# Designing a minibinder for an insect transmembrane protein 256 homolog

The target is the transmembrane protein 256 homolog from Neoptera, possibly a single domain of it.

Target sequence: MELSVYYVALVYSRHRTLTQLPPPIIIKMPLWELAQEAGPFVRLAGLSGAAAVVLGAMGAHRTFPEPETKEDLRKIFDTANRFHFLHTLALVTVPLCRRPAIAGAFFVTGMGLFCGTCYYHAFTGDRSLRRLTPIGGSCLILGWLAMVL

Starting binder sequence: SKEIDRLEKESQILIEAAEKLEKFIKEKEKNKKDGDDDADSAIIMATIIRNALEAQLLINLKKLERLIEKENQ

Here is the predicted structure of the unmutated complex.
Amino acid sequence: MELSVYYVALVYSRHRTLTQLPPPIIIKMPLWELAQEAGPFVRLAGLSGAAAVVLGAMGAHRTFPEPETKEDLRKIFDTANRFHFLHTLALVTVPLCRRPAIAGAFFVTGMGLFCGTCYYHAFTGDRSLRRLTPIGGSCLILGWLAMVL
Amino acid sequence: SKEIDRLEKESQILIEAAEKLEKFIKEKEKNKKDGDDDADSAIIMATIIRNALEAQLLINLKKLERLIEKENQ
Repeated sequence: MELSVYYVALVYSRHRTLTQLPPPIIIKMPLWELAQEAGPFVRLAGLSGAAAVVLGAMGAHRTFPEPETKEDLRKIFDTANRFHFLHTLALVTVPLCRRPAIAGAFFVTGMGLFCGTCYYHAFTGDRSLRRLTPIGGSCLILGWLAMVL
Repeated sequence: SKEIDRLEKESQILIEAAEKLEKFIKEKEKNKKDGDDDADSAIIMATIIRNALEAQLLINLKKLERLIEKENQ
């Protein structure tokens, strides 16, 4: 469903109150509403954090492939793992900001494109995805800026 | 009703921004030459931004729906 059509339908429906409408079934507390909005981001951060621990363990004893260039693949891995943990923790705090879906989307996408491509490069020695790393970095920056706005 | 008015205003801004990004993406895809890395990067970034705006719009519209239902009680 197009979101613009949904928006128009909601605005149009605002002007009528039917006296015969049943009361909605309300399972509401301020805490329940906050938990409902925060839950997806916390769950995503939990999954991301677990992945970061597993990937950190995999890299701790790994001999990385010899690169065709002078790149230090362990250094790339360590940067990826560090950024992965840091932005996983940032994702936990996203529900506190004014527009959490914008910040959360940038952090998740940014970790995927920045950390994911760095991990791929470090573990395989294949730099074919390297173009996406700066786009991921930009997404992470936008995620932090979205928390301010 | 202040909350509803705020969400309506913000939702309208999000819709307009997402539509402008959609037009930019379509125009860039239409005029793109094979191997144009700058155009590829612009399309990817604009798509990410549009998707982020639409994710926030969905949350705002769901909240707006709940508040309108409360007002109708």

However plausible they look, all structures and binding effects here are computed, not measured.

## Design 1

Ile49Phe, Ile59Tyr and Leu61Ile together are predicted to impair the starting binder's recognition of the target. True?

Result: Not true; predicted recognition improves greatly, and this becomes the working design. All three mutations lie in the binder's second helix. Phe49 keeps the contact with target Phe106 and reaches Leu142, while Tyr59 adds target Pro100 to Ala101. Ile61 trades target Leu3, Tyr6, Tyr7 and Leu10 for Val11.

As the binder shifts, its Gln56, already hydrogen-bonded to the backbone of target Ala101, also bonds to that of Ile102, and its first helix loses contacts with target Tyr7 and Arg14. The aromatic rings plausibly cover the nonpolar surface better, though no mutation is isolated.

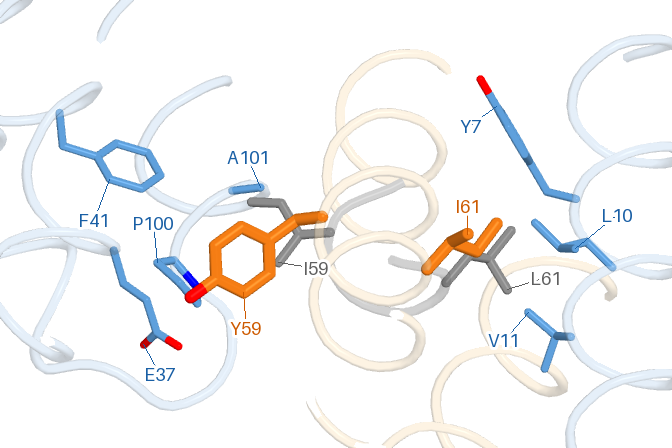
Leu61Ile and Ile59Tyr, with old side chains gray, new ones orange, and target residues including Tyr7, Val11, Pro100 and Ala101 blue. Dashes in these pictures mark polar contacts in a single prediction; the description keeps to bonds found in a majority of the models.

## Design 2

How does the Glu10Asp, Gln56Asn, Leu64Ile variant compare with the working design in predicted affinity?

Result: It falls far short, with no reliably placed complex. In the working design, first-helix Glu10 forms a salt bridge with target Arg99, Gln56 bonds to the target backbone, and Leu64 only grazes target Val11. Asparagine keeps glutamine's amide but is a carbon shorter, so it may not reach that backbone.

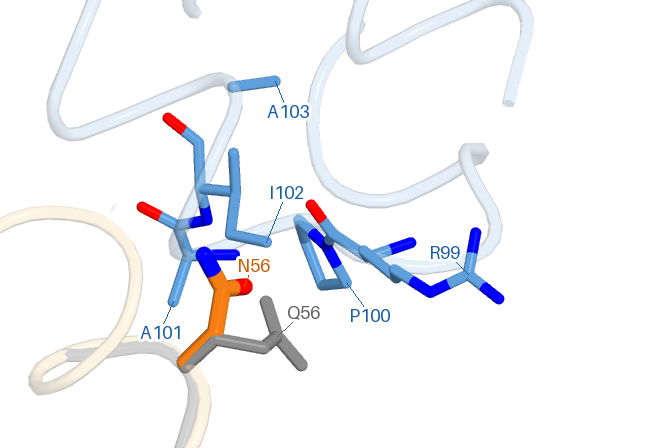
Gln56Asn laid onto the earlier pose, beside target Arg99 through Ala103.

## Design 3

Is Glu8His with Gln56Met and Tyr59Val a predicted gain, loss or neutral change for binding?

Result: A large loss, leaving the binder's position uncertain. Glu8 normally hydrogen-bonds to target His15. Methionine lacks the amide of Gln56, and valine offers target Pro100 and Ala101 much less surface than Tyr59 does. Any of these could contribute.

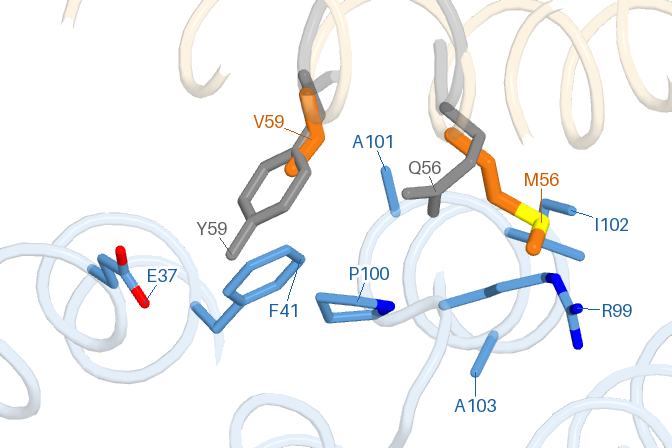
Gln56Met and Tyr59Val laid onto the earlier pose, with target residues including Pro100, Ala101 and Ile102.

## Design 4

Glu8Tyr, Ala55Ser and Gln56Met should weaken modelled recognition. True?

Result: True; it is predicted to be much weaker, and no dependable pose emerges. Ser55 puts a hydroxyl where alanine brushes target Ala101. Tyr59 is intact this time, which points toward the hydrogen bonds of Gln56, although both Met56 designs also replace Glu8.

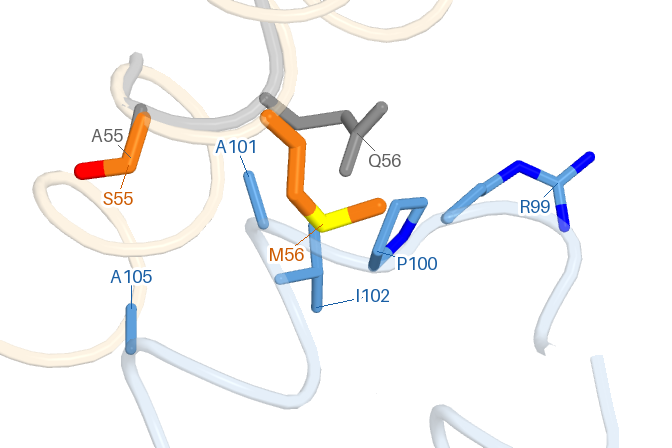
Gln56Met and Ala55Ser laid onto the earlier pose, near target Arg99, Ala101 and Ile102.

## Design 5

Where does the expected affinity of Phe49Tyr, Ala55Pro and Leu64Phe stand against the working design?

Result: Far below it, without a trustworthy pose. Tyr49 adds a hydroxyl to a ring resting on nonpolar target Phe106 and Leu142, and Phe64 adds bulk near target Val11. Proline cannot donate a helical backbone hydrogen bond, so Pro55 may distort the helix right beside Gln56.

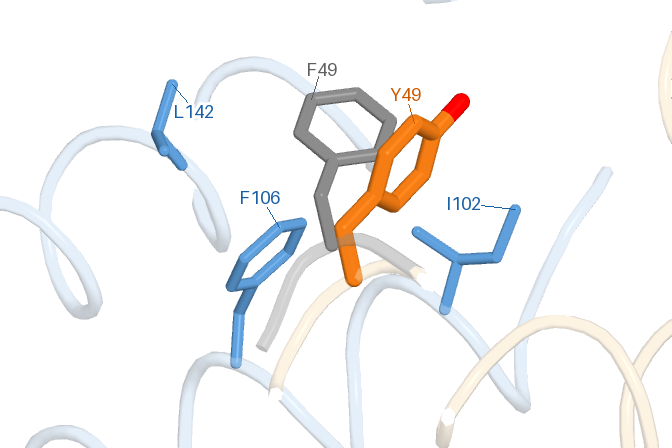
Phe49Tyr with target Ile102, Phe106 and Leu142.

## Design 6

Label Ala52Met, Ile61Leu and Lys63Glu as a computed gain, loss or neutral change.

Result: Loss, and a large one; the docking becomes uncertain. Ala52 lies against target Phe106, where methionine may not fit. Glu63 reverses the charge of a lysine paired with target Glu37, inviting repulsion. Leu61 restores the starting residue where isoleucine meets target Val11.

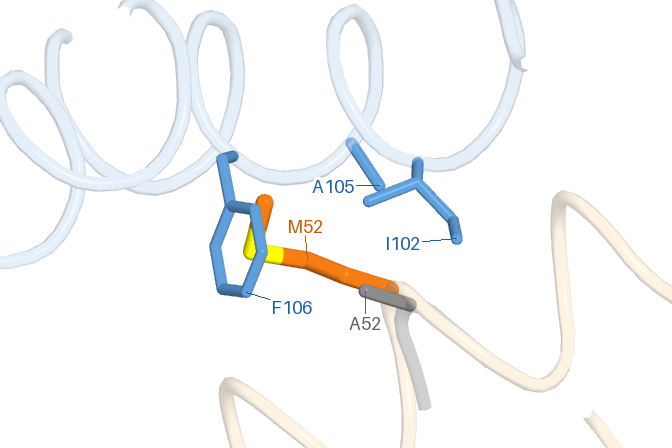
Ala52Met laid onto the earlier pose, facing target Ile102, Ala105 and Phe106.

## Design 7

Predicted recognition suffers with Leu57Phe, Glu65Asp and Ile68Phe. True?

Result: Not true; it stays about level, and the working design is kept. Leu57 and Glu65 only skim target Ser4 and Arg14, and Ile68 has no stable partner. The pose moves, but none of the replacements makes a lasting contact, so these second-helix positions appear peripheral.

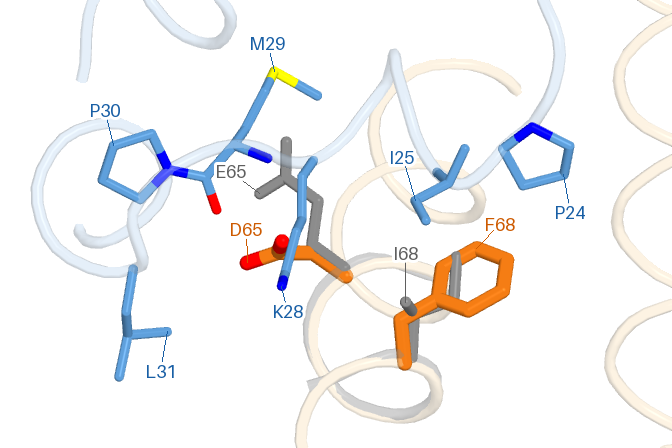
Ile68Phe and Glu65Asp, with the old binder laid onto the new pose and target residues including Pro24, Lys28 and Leu31.

## Design 8

How does predicted affinity compare after Glu10Tyr, Ala52Gly and Arg66Gly?

Result: It is far lower than the working design's, and the binder has no convincing placement. The mutations remove the charges that pair Glu10 with target Arg99 and Arg66 with target Glu37, along with the methyl that meets target Phe106. Two new glycines may also loosen the second helix.

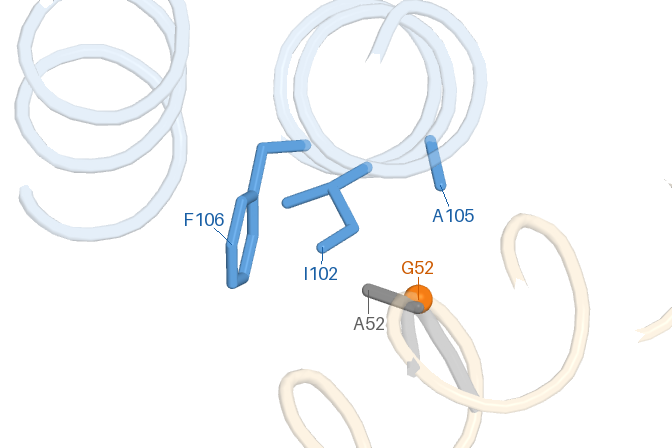
Ala52Gly laid onto the earlier pose, with target Ile102, Ala105 and Phe106.

## Design 9

Gain, loss or neutral: what is predicted for binding with Glu54Leu, Tyr59Met and Lys63Met?

Result: A large loss, with no well-defined complex. Glu54 has only a marginal contact with target Met1. Likelier causes are the exchange of Tyr59's flat ring for a flexible chain at target Pro100 and Ala101, and the removal of the charge that pairs Lys63 with target Glu37.

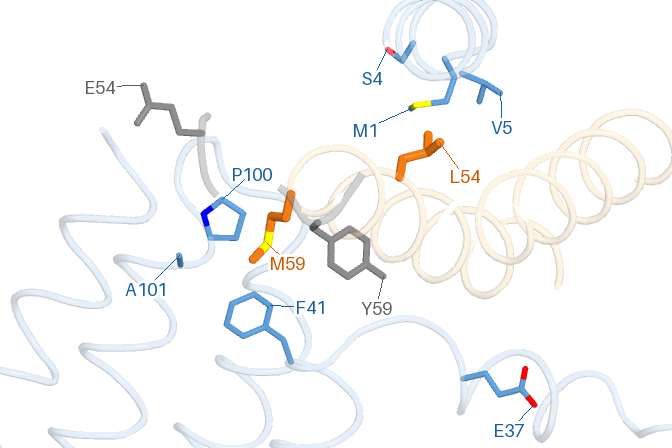
Tyr59Met and Glu54Leu, with target residues including Met1, Pro100 and Ala101.

## Design 10

Ser41Ala, Met45Leu and Asn72Asp are expected to impair recognition. True?

Result: True; the predicted impairment is large. Met45 reaches target Cys139 and Leu142, whereas the shorter, branched Leu45 meets Ile135 instead. Ala41 loses serine's light touch on target Arg131 and Ile135, and Asp72 loses a similarly faint one on target Leu18. Reduced reach at position 45 is a reasonable explanation, but it is not tested alone.

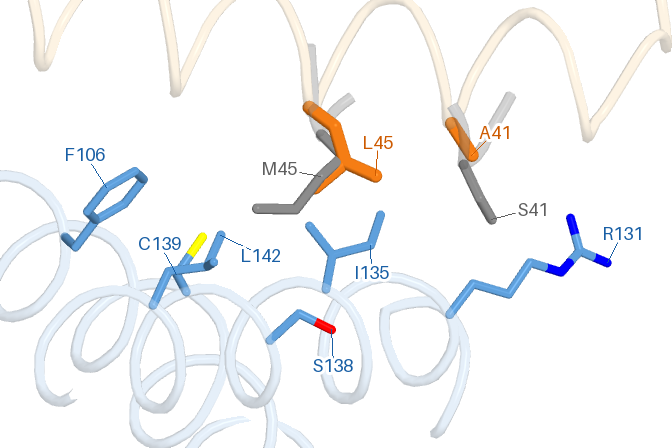
Met45Leu and Ser41Ala, with target residues including Arg131, Ile135, Cys139 and Leu142.

## Design 11

How does the Glu10Asp, Leu53Val, Glu65Arg variant measure up in modelled affinity?

Result: It closely matches the working design, which stays in place. Asp10 retains the salt bridge to target Arg99, Val53 grazes target Ile102 as leucine does, and Arg65 finds no regular partner. In the shifted pose, binder Asp37 pairs with target Arg131. Since Asp10 is tolerated here, suspicion in design 2 falls more on Gln56Asn or Leu64Ile.

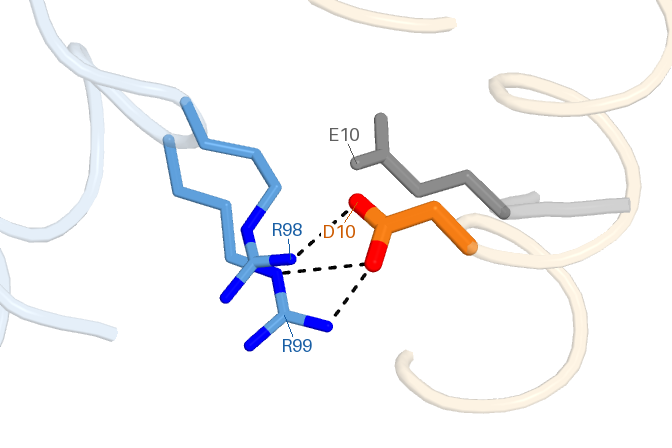
Glu10Asp with target Arg98 and Arg99.

## Design 12

Classify the predicted binding effect of Phe49Ala, Ala52Trp and Arg66Asn as gain, loss or neutral.

Result: A large loss, with the pose unresolved. Ala49 removes a ring from target Phe106, and Trp52 adds a larger one a helical turn away, where there may be no room. Asn66 also gives up the charge that complements target Glu37.

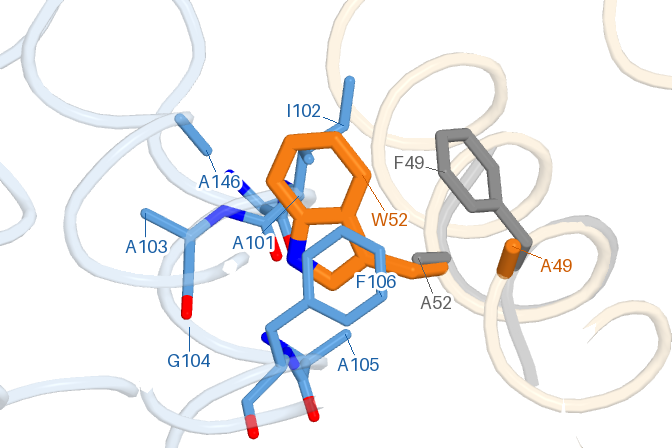
Ala52Trp and Phe49Ala laid onto the earlier pose, with target residues including Ile102, Ala105 and Phe106.

## Design 13

Phe49Tyr, Ala52Trp and Gln56Trp would reduce computed recognition. True?

Result: True; it drops sharply, and no credible pose remains. All three side chains grow along the face that meets target Ala101, Ile102 and Phe106, and the amide of Gln56 disappears. Crowding probably outweighs any benefit from the extra aromatic surface.

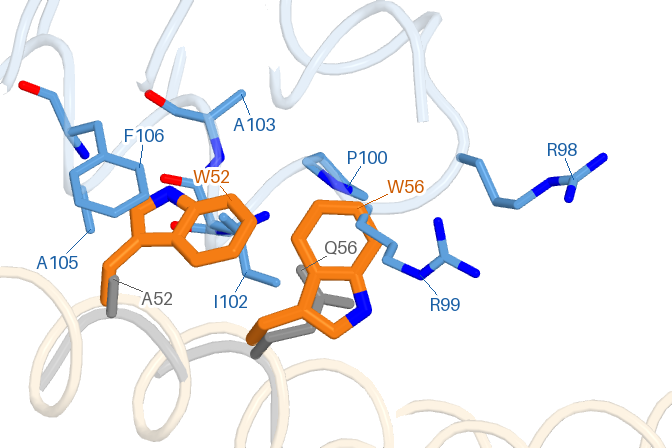
Gln56Trp and Ala52Trp laid onto the earlier pose, with target residues including Arg99, Ile102 and Phe106.

## Design 14

Against the working design, what affinity is expected from Lys26Glu, Ile48Thr and Leu58Ala?

Result: About the same, so the mutations are not kept. Positions 26 and 58 have no persistent target contact before or after. Thr48, branched like isoleucine, still meets target Phe106, Thr109 and Cys139, suggesting that shape matters more here than a wholly nonpolar side chain. As the pose adjusts, Ala52 gains target Ile102 and Phe49 leaves target Leu142.

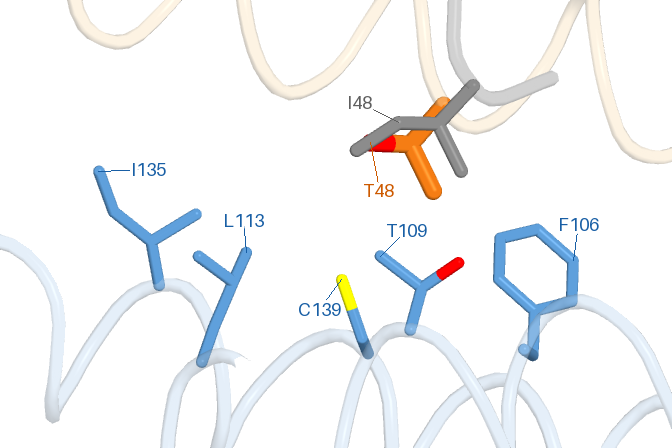
Ile48Thr with target residues including Phe106, Thr109 and Cys139.

## Design 15

Do Ala18Thr, Ile61Leu and Lys70Glu amount to a predicted gain, loss or neutral change?

Result: Neutral, and the working design stands. Thr18 loses a slight contact with target Met1. Glu70 sits near its former partner, the now like-charged target Glu33, but pairs with target Lys28. Leu61 recovers target Leu3, Tyr6, Tyr7 and Leu10, and the shifted first helix regains target Tyr7 and Arg14. These restored contacts bring no net benefit, and the reversal suggests that design 1 owes more to Phe49, Tyr59 or both than to Ile61.

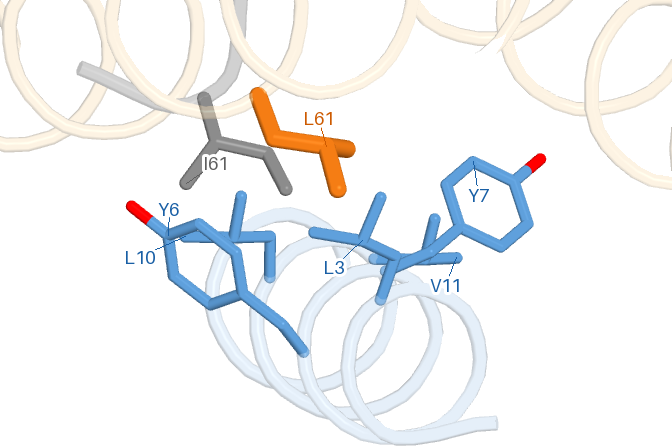
Ile61Leu with target Leu3, Tyr6, Tyr7, Leu10 and Val11.

## Design 16

Glu54Asp, Ile68Trp and Glu71Met harm predicted recognition. True?

Result: Not true; it holds roughly steady, and the working design is unchanged. The binder moves, and Asp54 meets target Leu3, Trp68 lies against target Val11 and Arg14, and Met71 reaches target Pro24. The original residues make faint contacts at most, so extra packing on this early stretch of the target seems to add little.

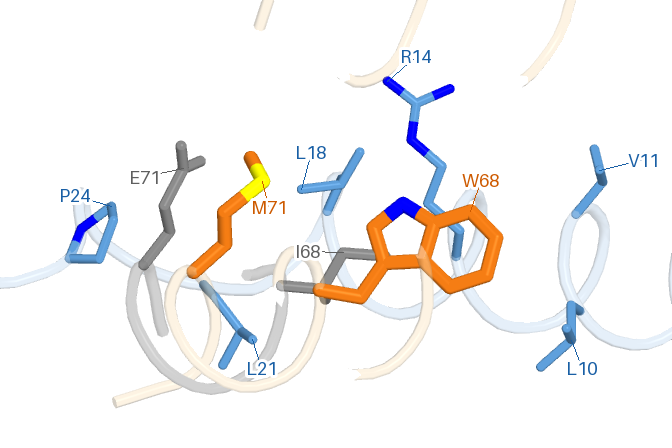
Ile68Trp and Glu71Met, with target residues including Val11, Arg14 and Pro24.

## Design 17

How does the Ser41Trp, Ala52Val, Tyr59Leu variant compare in computed affinity?

Result: It falls far below the working design and cannot be placed with confidence. Trp41 brings bulk near target Arg131 and Ile135, Val52 adds branching against target Phe106, and Leu59 removes the ring from target Pro100. Designs with larger and smaller residues at 52 all fare poorly, hinting at a close fit for alanine, though other mutations always accompany them.

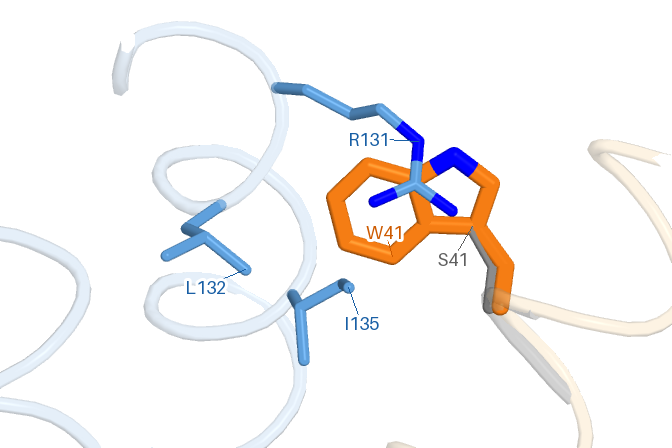
Ser41Trp laid onto the earlier pose, beside target Arg131, Leu132 and Ile135.

## Design 18

Label the modelled binding effect of Glu19Phe, Glu65Leu and Asn72Leu: gain, loss or neutral?

Result: Neutral, so none is carried forward. The original residues brush target Met1, Arg14 and Leu18, respectively, and their hydrophobic replacements settle against nothing. The pose shifts, bringing binder Glu8 against target Arg14, pairing binder Asp37 with target Arg131, and hydrogen-bonding Tyr59 to target Glu37, all without a clear predicted benefit.

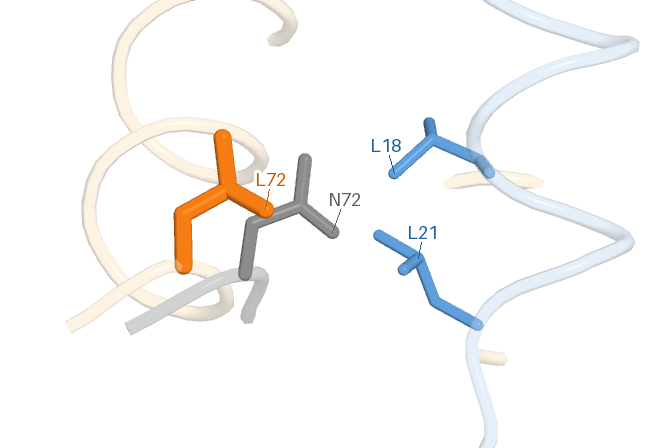
Asn72Leu with target Leu18 and Leu21.

## Design 19

Gln12Lys, Asn51Gly and Glu54Lys are predicted to impair recognition. True?

Result: Not true; predicted recognition improves, and this becomes the working design. None of the new residues holds a contact with the target, and of the old ones only Glu54 grazes it, at Met1. The pose shifts and Phe49 loses target Leu142. The contacts do not explain the gain, although the binder's more positive charge or an altered helix shape might contribute.

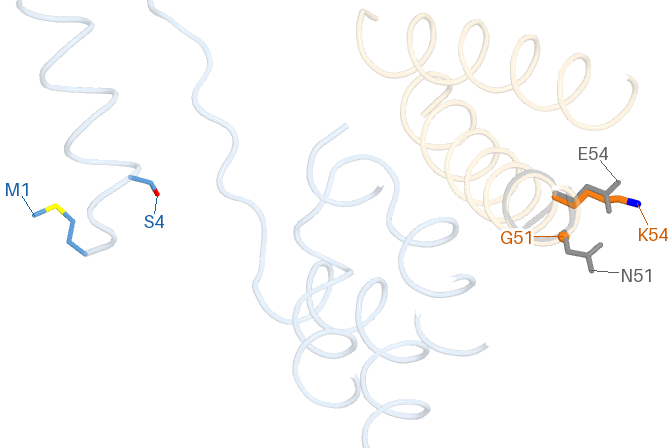
Glu54Lys and Asn51Gly with target Met1 and Ser4.

## What the predictions favor

Design 19 is the best overall, with a confidently modelled interface and far better predicted binding than the start. It carries Ile49Phe, Ile59Tyr and Leu61Ile from design 1, plus Gln12Lys, Asn51Gly and Glu54Lys.

Final binder sequence: SKEIDRLEKESKILIEAAEKLEKFIKEKEKNKKDGDDDADSAIIMATIFRGALKAQLLYNIKKLERLIEKENQ

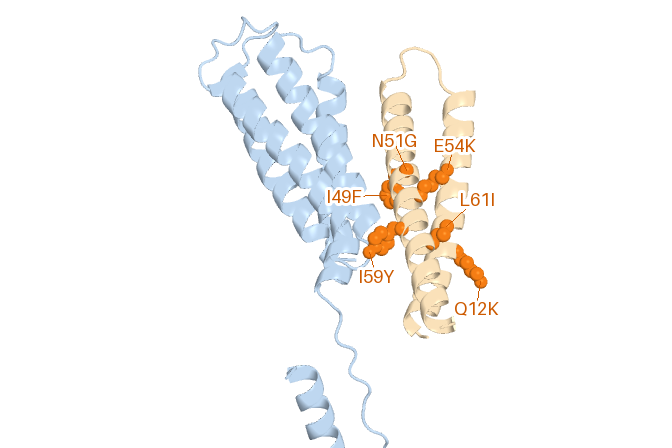
The whole final complex, with the target pale blue, the binder pale orange, and side chains that differ from the start as orange spheres.

Because mutations always come in groups, preferences at single positions are inferences. The predictions favor a largely nonpolar face on the binder's second helix: Ile44 against target Ile135, a long Met45 reaching target Cys139, and a branched residue at 48, aromatic Phe49 and small Ala52 around target Phe106. Further along, they favor Gln56, with the length and amide to bond to the backbone of target Ala101 and Ile102, and Tyr59 covering target Pro100 and Ala101.

Complementary charges border this face. Glutamate or aspartate at binder position 10 pairs with target Arg99, binder Asp37 with target Arg131, and binder Arg66 with target Glu37. Binder Lys70 pairs with target Glu33 but appears replaceable.

The predictions argue against resizing Ala52, replacing Gln56, removing the rings at 49 or 59, or putting proline within the helix. More tentatively, they disfavor tyrosine at 49, leucine at 45, and losing positive charge at 63 or 66. Added hydrophobic bulk at binder positions 19, 57, 65, 68, 71 and 72 brings no clear predicted gain.